A site made partly of strands and partly of loops poses a double chemical problem. An exposed strand edge offers backbone hydrogen bonds that require a partner in register, while loops present aromatic, aliphatic and polar groups that must be covered without leaving a buried donor or acceptor unpaired. The target here, a cupin domain-containing protein from Pseudomonadota, has such a site, and the binder is a 66-residue miniprotein. All structures and binding effects are predicted by computer, not measured.

Target sequence: MIIRQAQVPPHVNAKPGWGRVDTFRLSDAGALTQFGASLQVLSPGAKASIRHWHEHVDEFLFVVSGEVTVTENDGHHTLVPGDAACWPAGIANGHTVSNRSDAPCSYLIVGTRGLDQSGHYVADPDNPDATNGRADG

Starting binder sequence: GPKVYKLTMTFEGVDDYELHWLVSLAMKKLEVQDAETGVPATDDDFNEVMRELAAEFLAEEAAAAQ

Modelled complex:
């Protein structure tokens, strides 16, 4: 089954302080059940998550366009088209995805599906997120 | 190190972005509660708040789809 992105309506989120994220749920459009696969488009300054990790979900991210910032336990990483991030199930590498650039970015995000999507969430992600730089005024 | 909460529930009809956003609301609520009571929130407190927030979110989504 061919899925044309232009025929998949995005889910649009623009929560206060999180910026705009458009999510194209490609795997759902194709009736896949064993994993989810979505294209996400992040506006400049947007974030798609908080620092988290999953006990029973493998996650895979692949950059399609622009610059994607991935934050992990060891700091911030700038990824460019063709770069990937892998987060194996059960590995306590708290991660988050954001756009710290002045242009849109996009990436494919894949996660395995099961009955248990429980996760671990970092309440104080200051390290290494402590310096997301705000301009006053 | 940083405080970590374990979410032991899943929510049908909530995507990853929406879930992460709800978690951020739960954490803000628990931060205020902790400051007021002086007693650190537990994973059970976090999961209870998440259940409430997710139920409210799903109810609002269902109403908007009518």
């Amino acid at each position: 089954m061919i899925i044309r992105q232009a025929q998949v309506p995005p889910h649009v989120n623009a929560k206060p302080g999180w910026g705009r994220v458009d999510t194209f749920r490609l795997s759902d459009a194709g009736a896949l059940t064993q994993f989810g696969a979505s294209l996400q488009v992040l506006s400049p300054g947007a974030k798609a998550s908080i620092r988290h990790w999953h006990e029973h979900v493998d996650e895979f991210l692949f950059v399609v366009s622009g610059e994607v910032t991935v934050t992990e336990n060891d700091g911030h990483h700038t990824l460019v088209p063709g770069d990937a991030a892998c987060w194996p199930a059960g590995i306590a590498n708290g991660h988050t995805v954001s756009n710290r650039s002045d242009a849109p970015c996009s990436y494919l995000i894949v996660g395995t599906r099961g009955l248990d999507q429980s996760g671990h969430y970092v309440a104080d992600p200051d390290n290494p997120d402590a310096t997301n730089g705000r301009a006053d005024g | 190190g940083p405080k970590v909460y374990k979410l032991t529930m899943t929510f049908e009809g909530v995507d990853d972005y929406e879930l992460h956003w709800l978690v951020s609301l739960a954490m803000k609520k628990l931060e205020v509660q902790d400051a007021e009571t002086g007693v650190p929130a537990t994973d059970d407190d976090f999961n209870e708040v998440m259940r409430e927030l997710a139920a409210e979110f799903l109810a609002e989504e269902a109403a908007a789809a009518q």

In the starting model, binder K3, Y5 and L7 pair through their backbones with target A123, Y121 and G119. The binder's first helix lies across target K15, W18, I50 and their neighbours. Each design is made from, and compared with, the best design so far, and replacements always refer to the binder.

The first design is E18→R + F46→H. Binder E18 hydrogen bonds to target H11, while F46, in the second helix, only grazes target Y121. Predicted binding is much weaker, and no reliable pose emerges. A reversed charge or a more polar ring could be responsible, but the two cannot be separated.

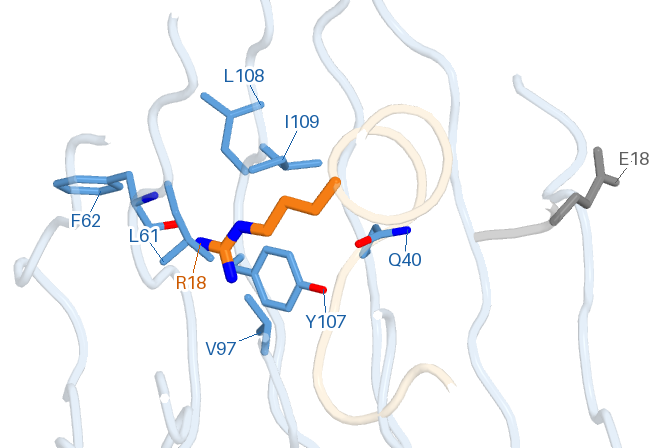
E18→R laid onto the earlier pose near target Q40, L61, F62 and Y107, with the old side chain gray, the new one orange and target residues blue. Dashes in these pictures mark polar contacts in a single prediction; the text goes by what most predictions agree on, which may be fewer bonds.

S24→R replaces a small helix residue that rests against target I50. This is expected to hurt greatly, and the model cannot place the binder with confidence. A long, charged side chain may be hard to accommodate beside that aliphatic surface.

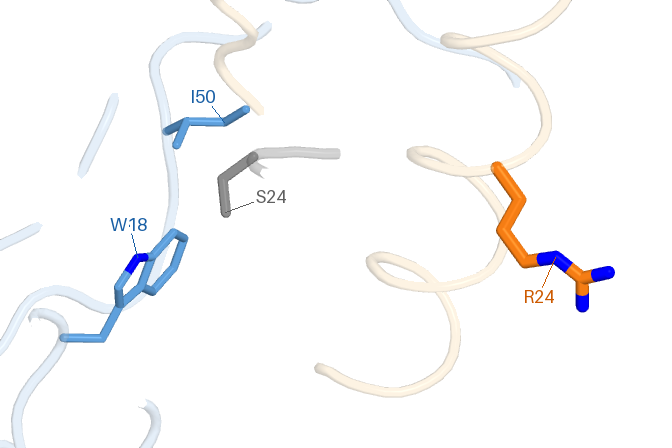
S24→R laid onto the earlier pose, with target W18 and I50.

In E18→D + M27→F, the hydrogen-bond partner of target H11 changes along with a methionine that lies against target I50, Y121 and A123. Predicted affinity decreases sharply, leaving no dependable pose. Aspartate has less reach than glutamate, and phenylalanine is bulkier and stiffer than methionine, so either might spoil the fit.

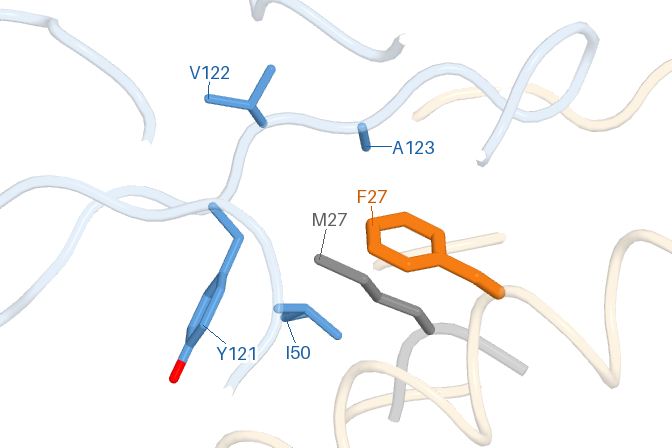
M27→F with target I50, Y121, V122 and A123.

Binder D15, in the loop before the first helix, forms a salt bridge with target R25. With D15→Y, the binder is far less likely to bind, by the model, and its position is uncertain. Tyrosine cannot supply the negative charge, and its ring may also be too large here.

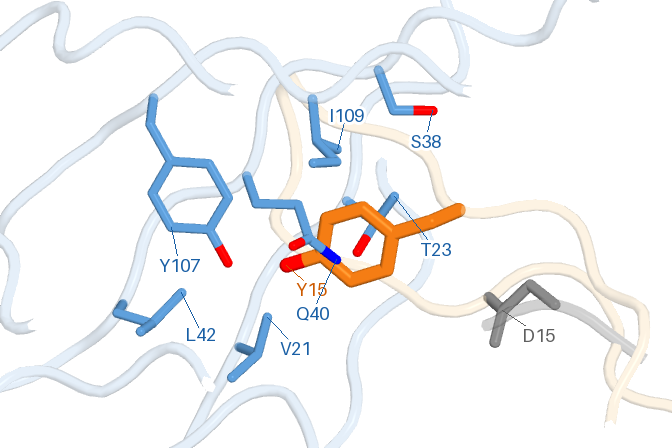
D15→Y laid onto the earlier pose, with target V21, T23, Q40 and Y107.

The next design, K3→R + M27→F, alters a residue whose backbone bonds to target A123 and the methionine beside target I50, Y121 and A123. It is expected to be a much weaker binder and has no trustworthy pose. Arginine preserves both charge and backbone, so suspicion falls on the phenylalanine shared with E18→D + M27→F, although it is not tested alone.

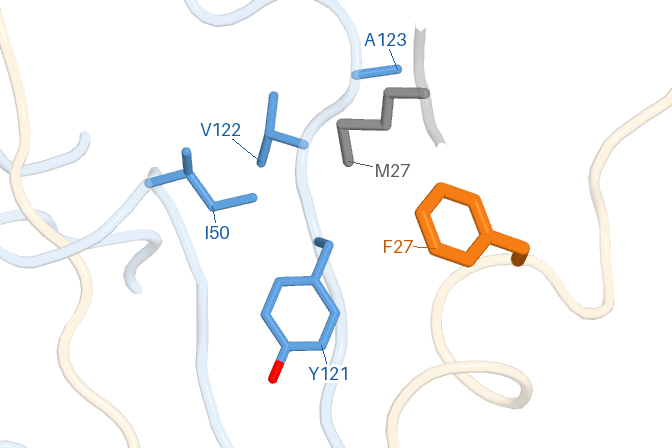
M27→F laid onto the earlier pose, with target I50, Y121, V122 and A123.

Y5→F removes the hydroxyl from a strand residue that pairs through its backbone with target Y121. Predicted binding is far weaker, with no convincing placement of the binder. The contacts do not explain this, since phenylalanine can make the same backbone bond.

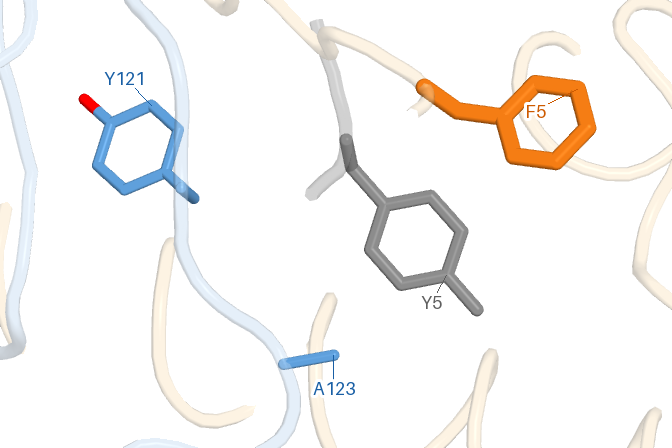
Y5→F laid onto the earlier pose, with target Y121 and A123.

Binder H20 sits among target W18, S49, H52 and Y121, and the next design makes it H20→Y. A large decrease in predicted affinity follows, and the pose becomes unreliable. So enclosed a position may suit the compact, polar imidazole and leave too little room for a phenol.

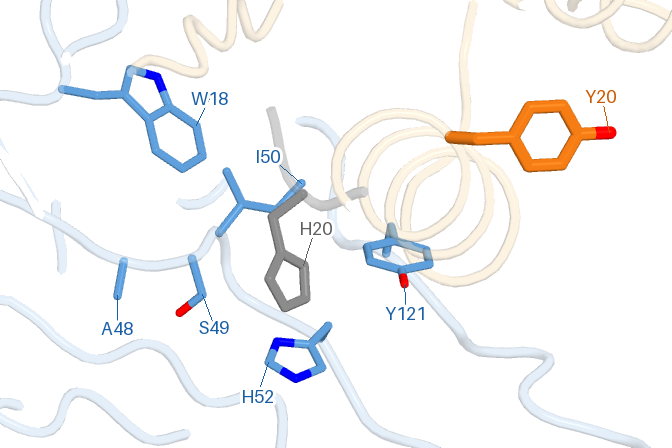
H20→Y laid onto the earlier pose, with target W18, S49, H52 and Y121.

Y17→R exchanges a ring that contacts target N13, K15, W18, V21 and A48 and hydrogen bonds to the K15 backbone. The replacement is expected to hurt badly, and the model settles on no credible complex. Arginine probably cannot reproduce the ring's broad packing, and it brings positive charge near target K15.

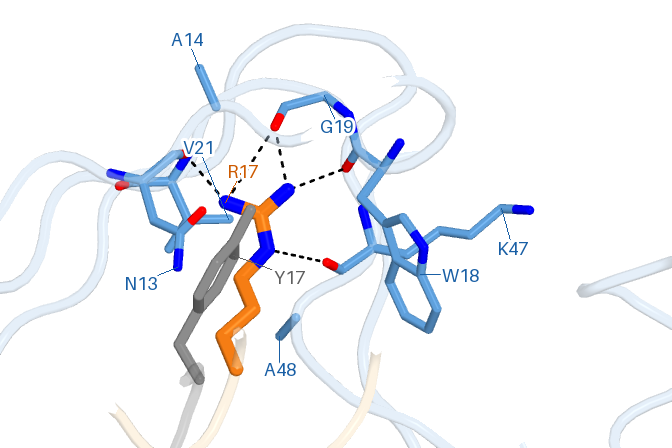
Y17→R with target N13, W18, V21, K47 and A48.

W21→Y + M27→I changes the tryptophan lying on target K15 and W18 and the methionine touching target I50, Y121 and A123. Predicted binding is weaker. Binder Y21 keeps the tryptophan's partners and adds target P16, while I27 trades the methionine's partners for target N132. The smaller ring may cover this surface less well, but neither replacement is isolated.

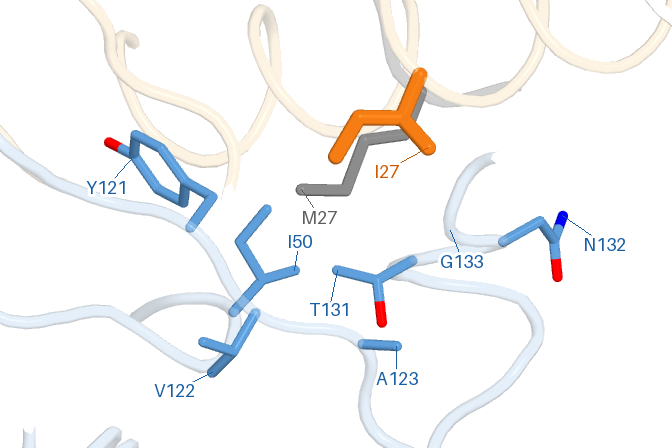
M27→I with target I50, Y121, A123 and N132.

Starting again from the original sequence, L7→Q alters a strand residue that pairs with target G119 and leans on target Y121. Predicted affinity increases, and this becomes the best design so far. Glutamine keeps the same contacts. Elsewhere, binder H20 gains packing and a hydrogen bond to the backbone at target I50, while binder V4 leaves target V122. The benefit may therefore come from a small shift in how the binder sits.

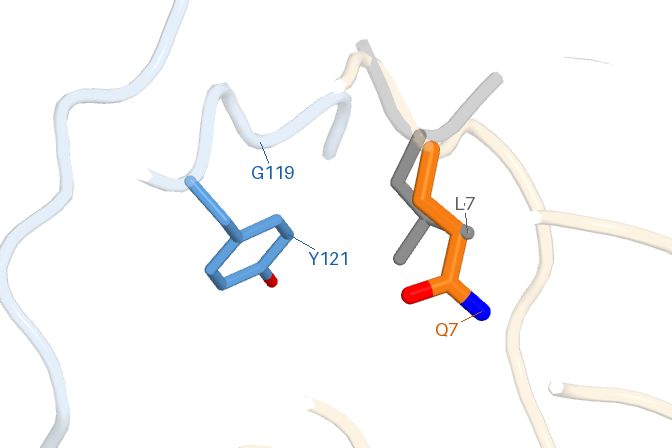
L7→Q with target G119 and Y121.

On that background comes E18→Q + M27→I. Binder E18 bonds to target H11, and M27 now touches target I50, Y121, V122 and A123. The result is expected to be a stronger binder, and both replacements are carried forward. Binder Q18 hydrogen bonds to target N13 instead, I27 touches only A123, and H20 loses its packing on I50. A neutral amide may suit N13, since it can both donate and accept hydrogen bonds. Credit remains shared, however, and M27→I has now appeared in designs with opposite outcomes.

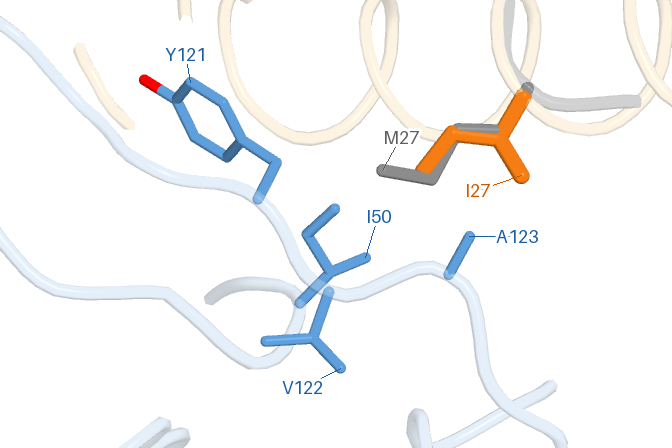
M27→I with target I50, Y121, V122 and A123.

Q7→L restores the original residue where glutamine pairs with target G119 and rests on target Y121. By the model, this design is less likely to bind. Leucine makes the same contacts, so they offer no explanation, but the result agrees with the earlier comparison, and Q7 stays.

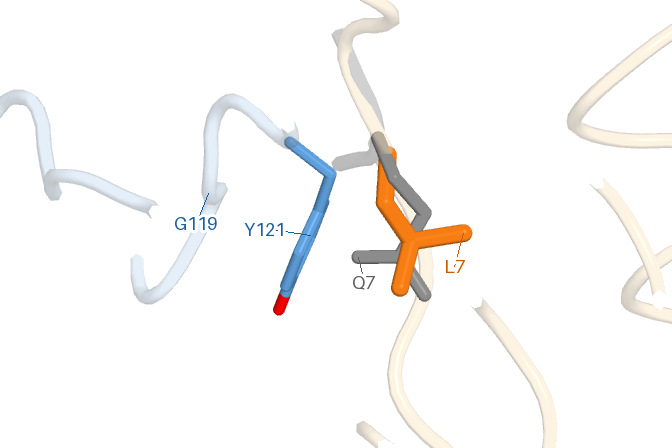
Q7→L with target G119 and Y121.

K3→Y puts a ring on the loop residue whose backbone bonds to target A123. Predicted affinity decreases. The backbone bond survives, but neighbouring binder P2 loses contact with target V122, suggesting that tyrosine disturbs the seating of the binder's N-terminus.

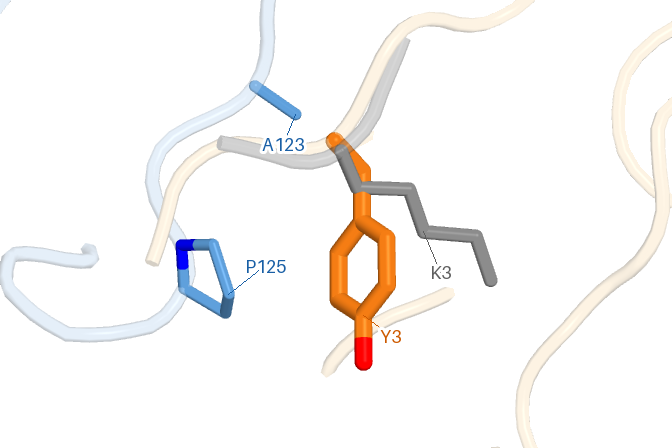
K3→Y with target A123 and P125.

Binder I27 rests against target A123, and I27→T keeps its branched shape while making it smaller and more polar. The replacement is expected to hurt. Threonine still reaches A123, but a hydroxyl is probably a poorer match than hydrocarbon for the alanine methyl group.

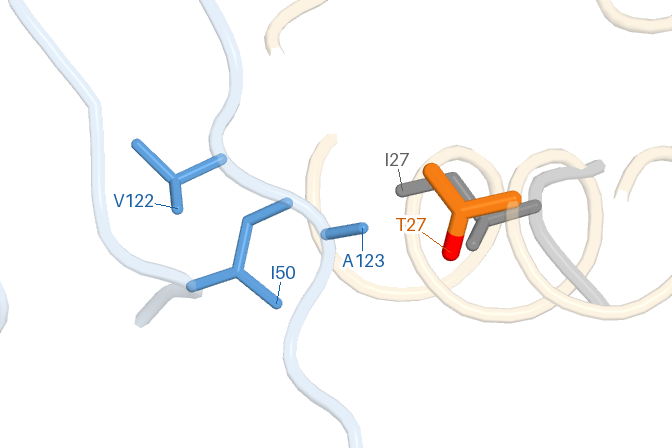
I27→T with target I50, V122 and A123.

The next design is Q7→L + S24→N + D34→E. Binder Q7 contacts target G119 and Y121, S24 by now only brushes target W18 and I50, and D34 has no lasting contact with the target. Predicted binding is stronger, making this the best design so far. Binder L7 retains the glutamine's contacts, and E34 also makes no lasting contact. N24 packs against W18 and I50 and hydrogen bonds to the backbone of target P128. Binder L25 and K28 now reach target A130 and binder T10 meets target Q117, although binder W21 loses target P16.

Because Q7→L alone is expected to hurt, the gain probably comes from the other replacements. Asparagine is the likelier source, though it is not isolated: it appears long enough to engage the target loop without the bulk and charge of arginine.

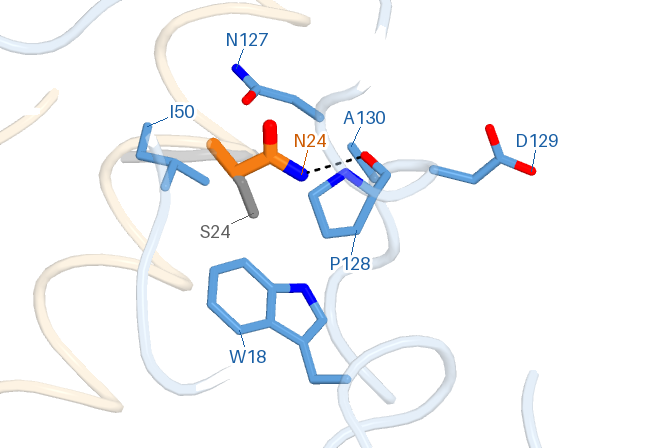
S24→N with target W18, I50, P128 and A130.

L25→Q changes a leucine that now lies against target A130 and T131. Predicted binding is about the same, and L25 is kept. Glutamine makes only glancing contact with A130, so the leucine's packing seems to contribute little.

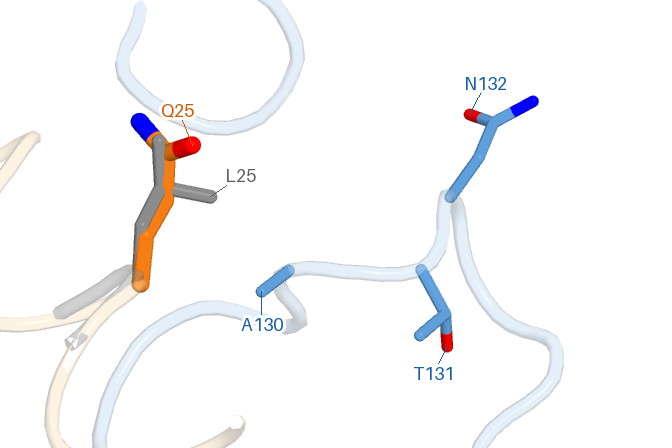
L25→Q with target A130, T131 and N132.

K28→F replaces a lysine that touches target A130. Predicted affinity is essentially unchanged, and K28 stays. The ring reaches both A130 and T131, but extra hydrophobic contact with this loop apparently brings no net benefit.

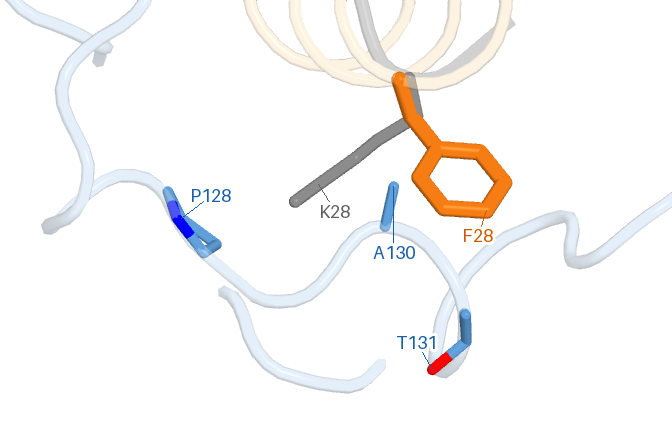
K28→F with target P128, A130 and T131.

The best design overall is the one produced by Q7→L + S24→N + D34→E. With position 7 back to leucine, it differs from the start by E18→Q + S24→N + M27→I + D34→E. Its predicted binding is much stronger than that of the starting design, and its interface is modelled with confidence.

Final binder sequence: GPKVYKLTMTFEGVDDYQLHWLVNLAIKKLEVQEAETGVPATDDDFNEVMRELAAEFLAEEAAAAQ

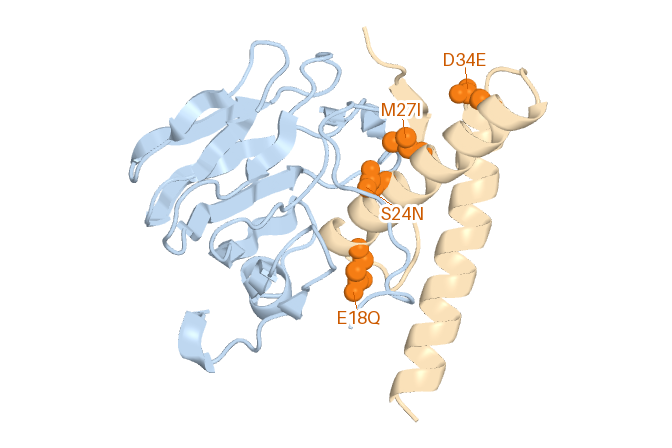
The whole final complex, with the target pale blue, the binder pale orange and side chains that differ from the start as orange spheres.

Against this target, the predictions favor a binder that pairs with the strand edge while laying a helix across the neighbouring side chains. Binder positions 3, 5 and 7 supply backbone bonds to target A123, Y121 and G119, yet their side chains matter too. Lysine is preferred to tyrosine at 3, and tyrosine to phenylalanine at 5. Glutamine outperforms leucine at 7 in the direct comparisons, but is untested alongside N24.

On the binder helix, the predictions favor tyrosine at 17, spread over target N13, K15, W18 and V21, and histidine at 20, among target W18, S49, H52 and Y121. Tryptophan at 21, against target K15 and W18, is supported less directly. So are the neutral amides at 18, facing target N13, and at 24, reaching the backbone of target P128. Position 27 suits an aliphatic side chain beside target A123. Aspartate is preferred to tyrosine at 15, even though its final partner is target N13 rather than R25. Binder F46 against target Y121 and a salt bridge from binder E56 to target R134 also appear in the final model, without individual tests, while positions 25 and 28 tolerate the changes tried.

The replacements to avoid, by these predictions, are arginine at 17 or 24, tyrosine at 3, 15 or 20, phenylalanine at 5, and threonine or probably phenylalanine at 27. Most add bulk or charge where the modelled interface appears to need a close fit.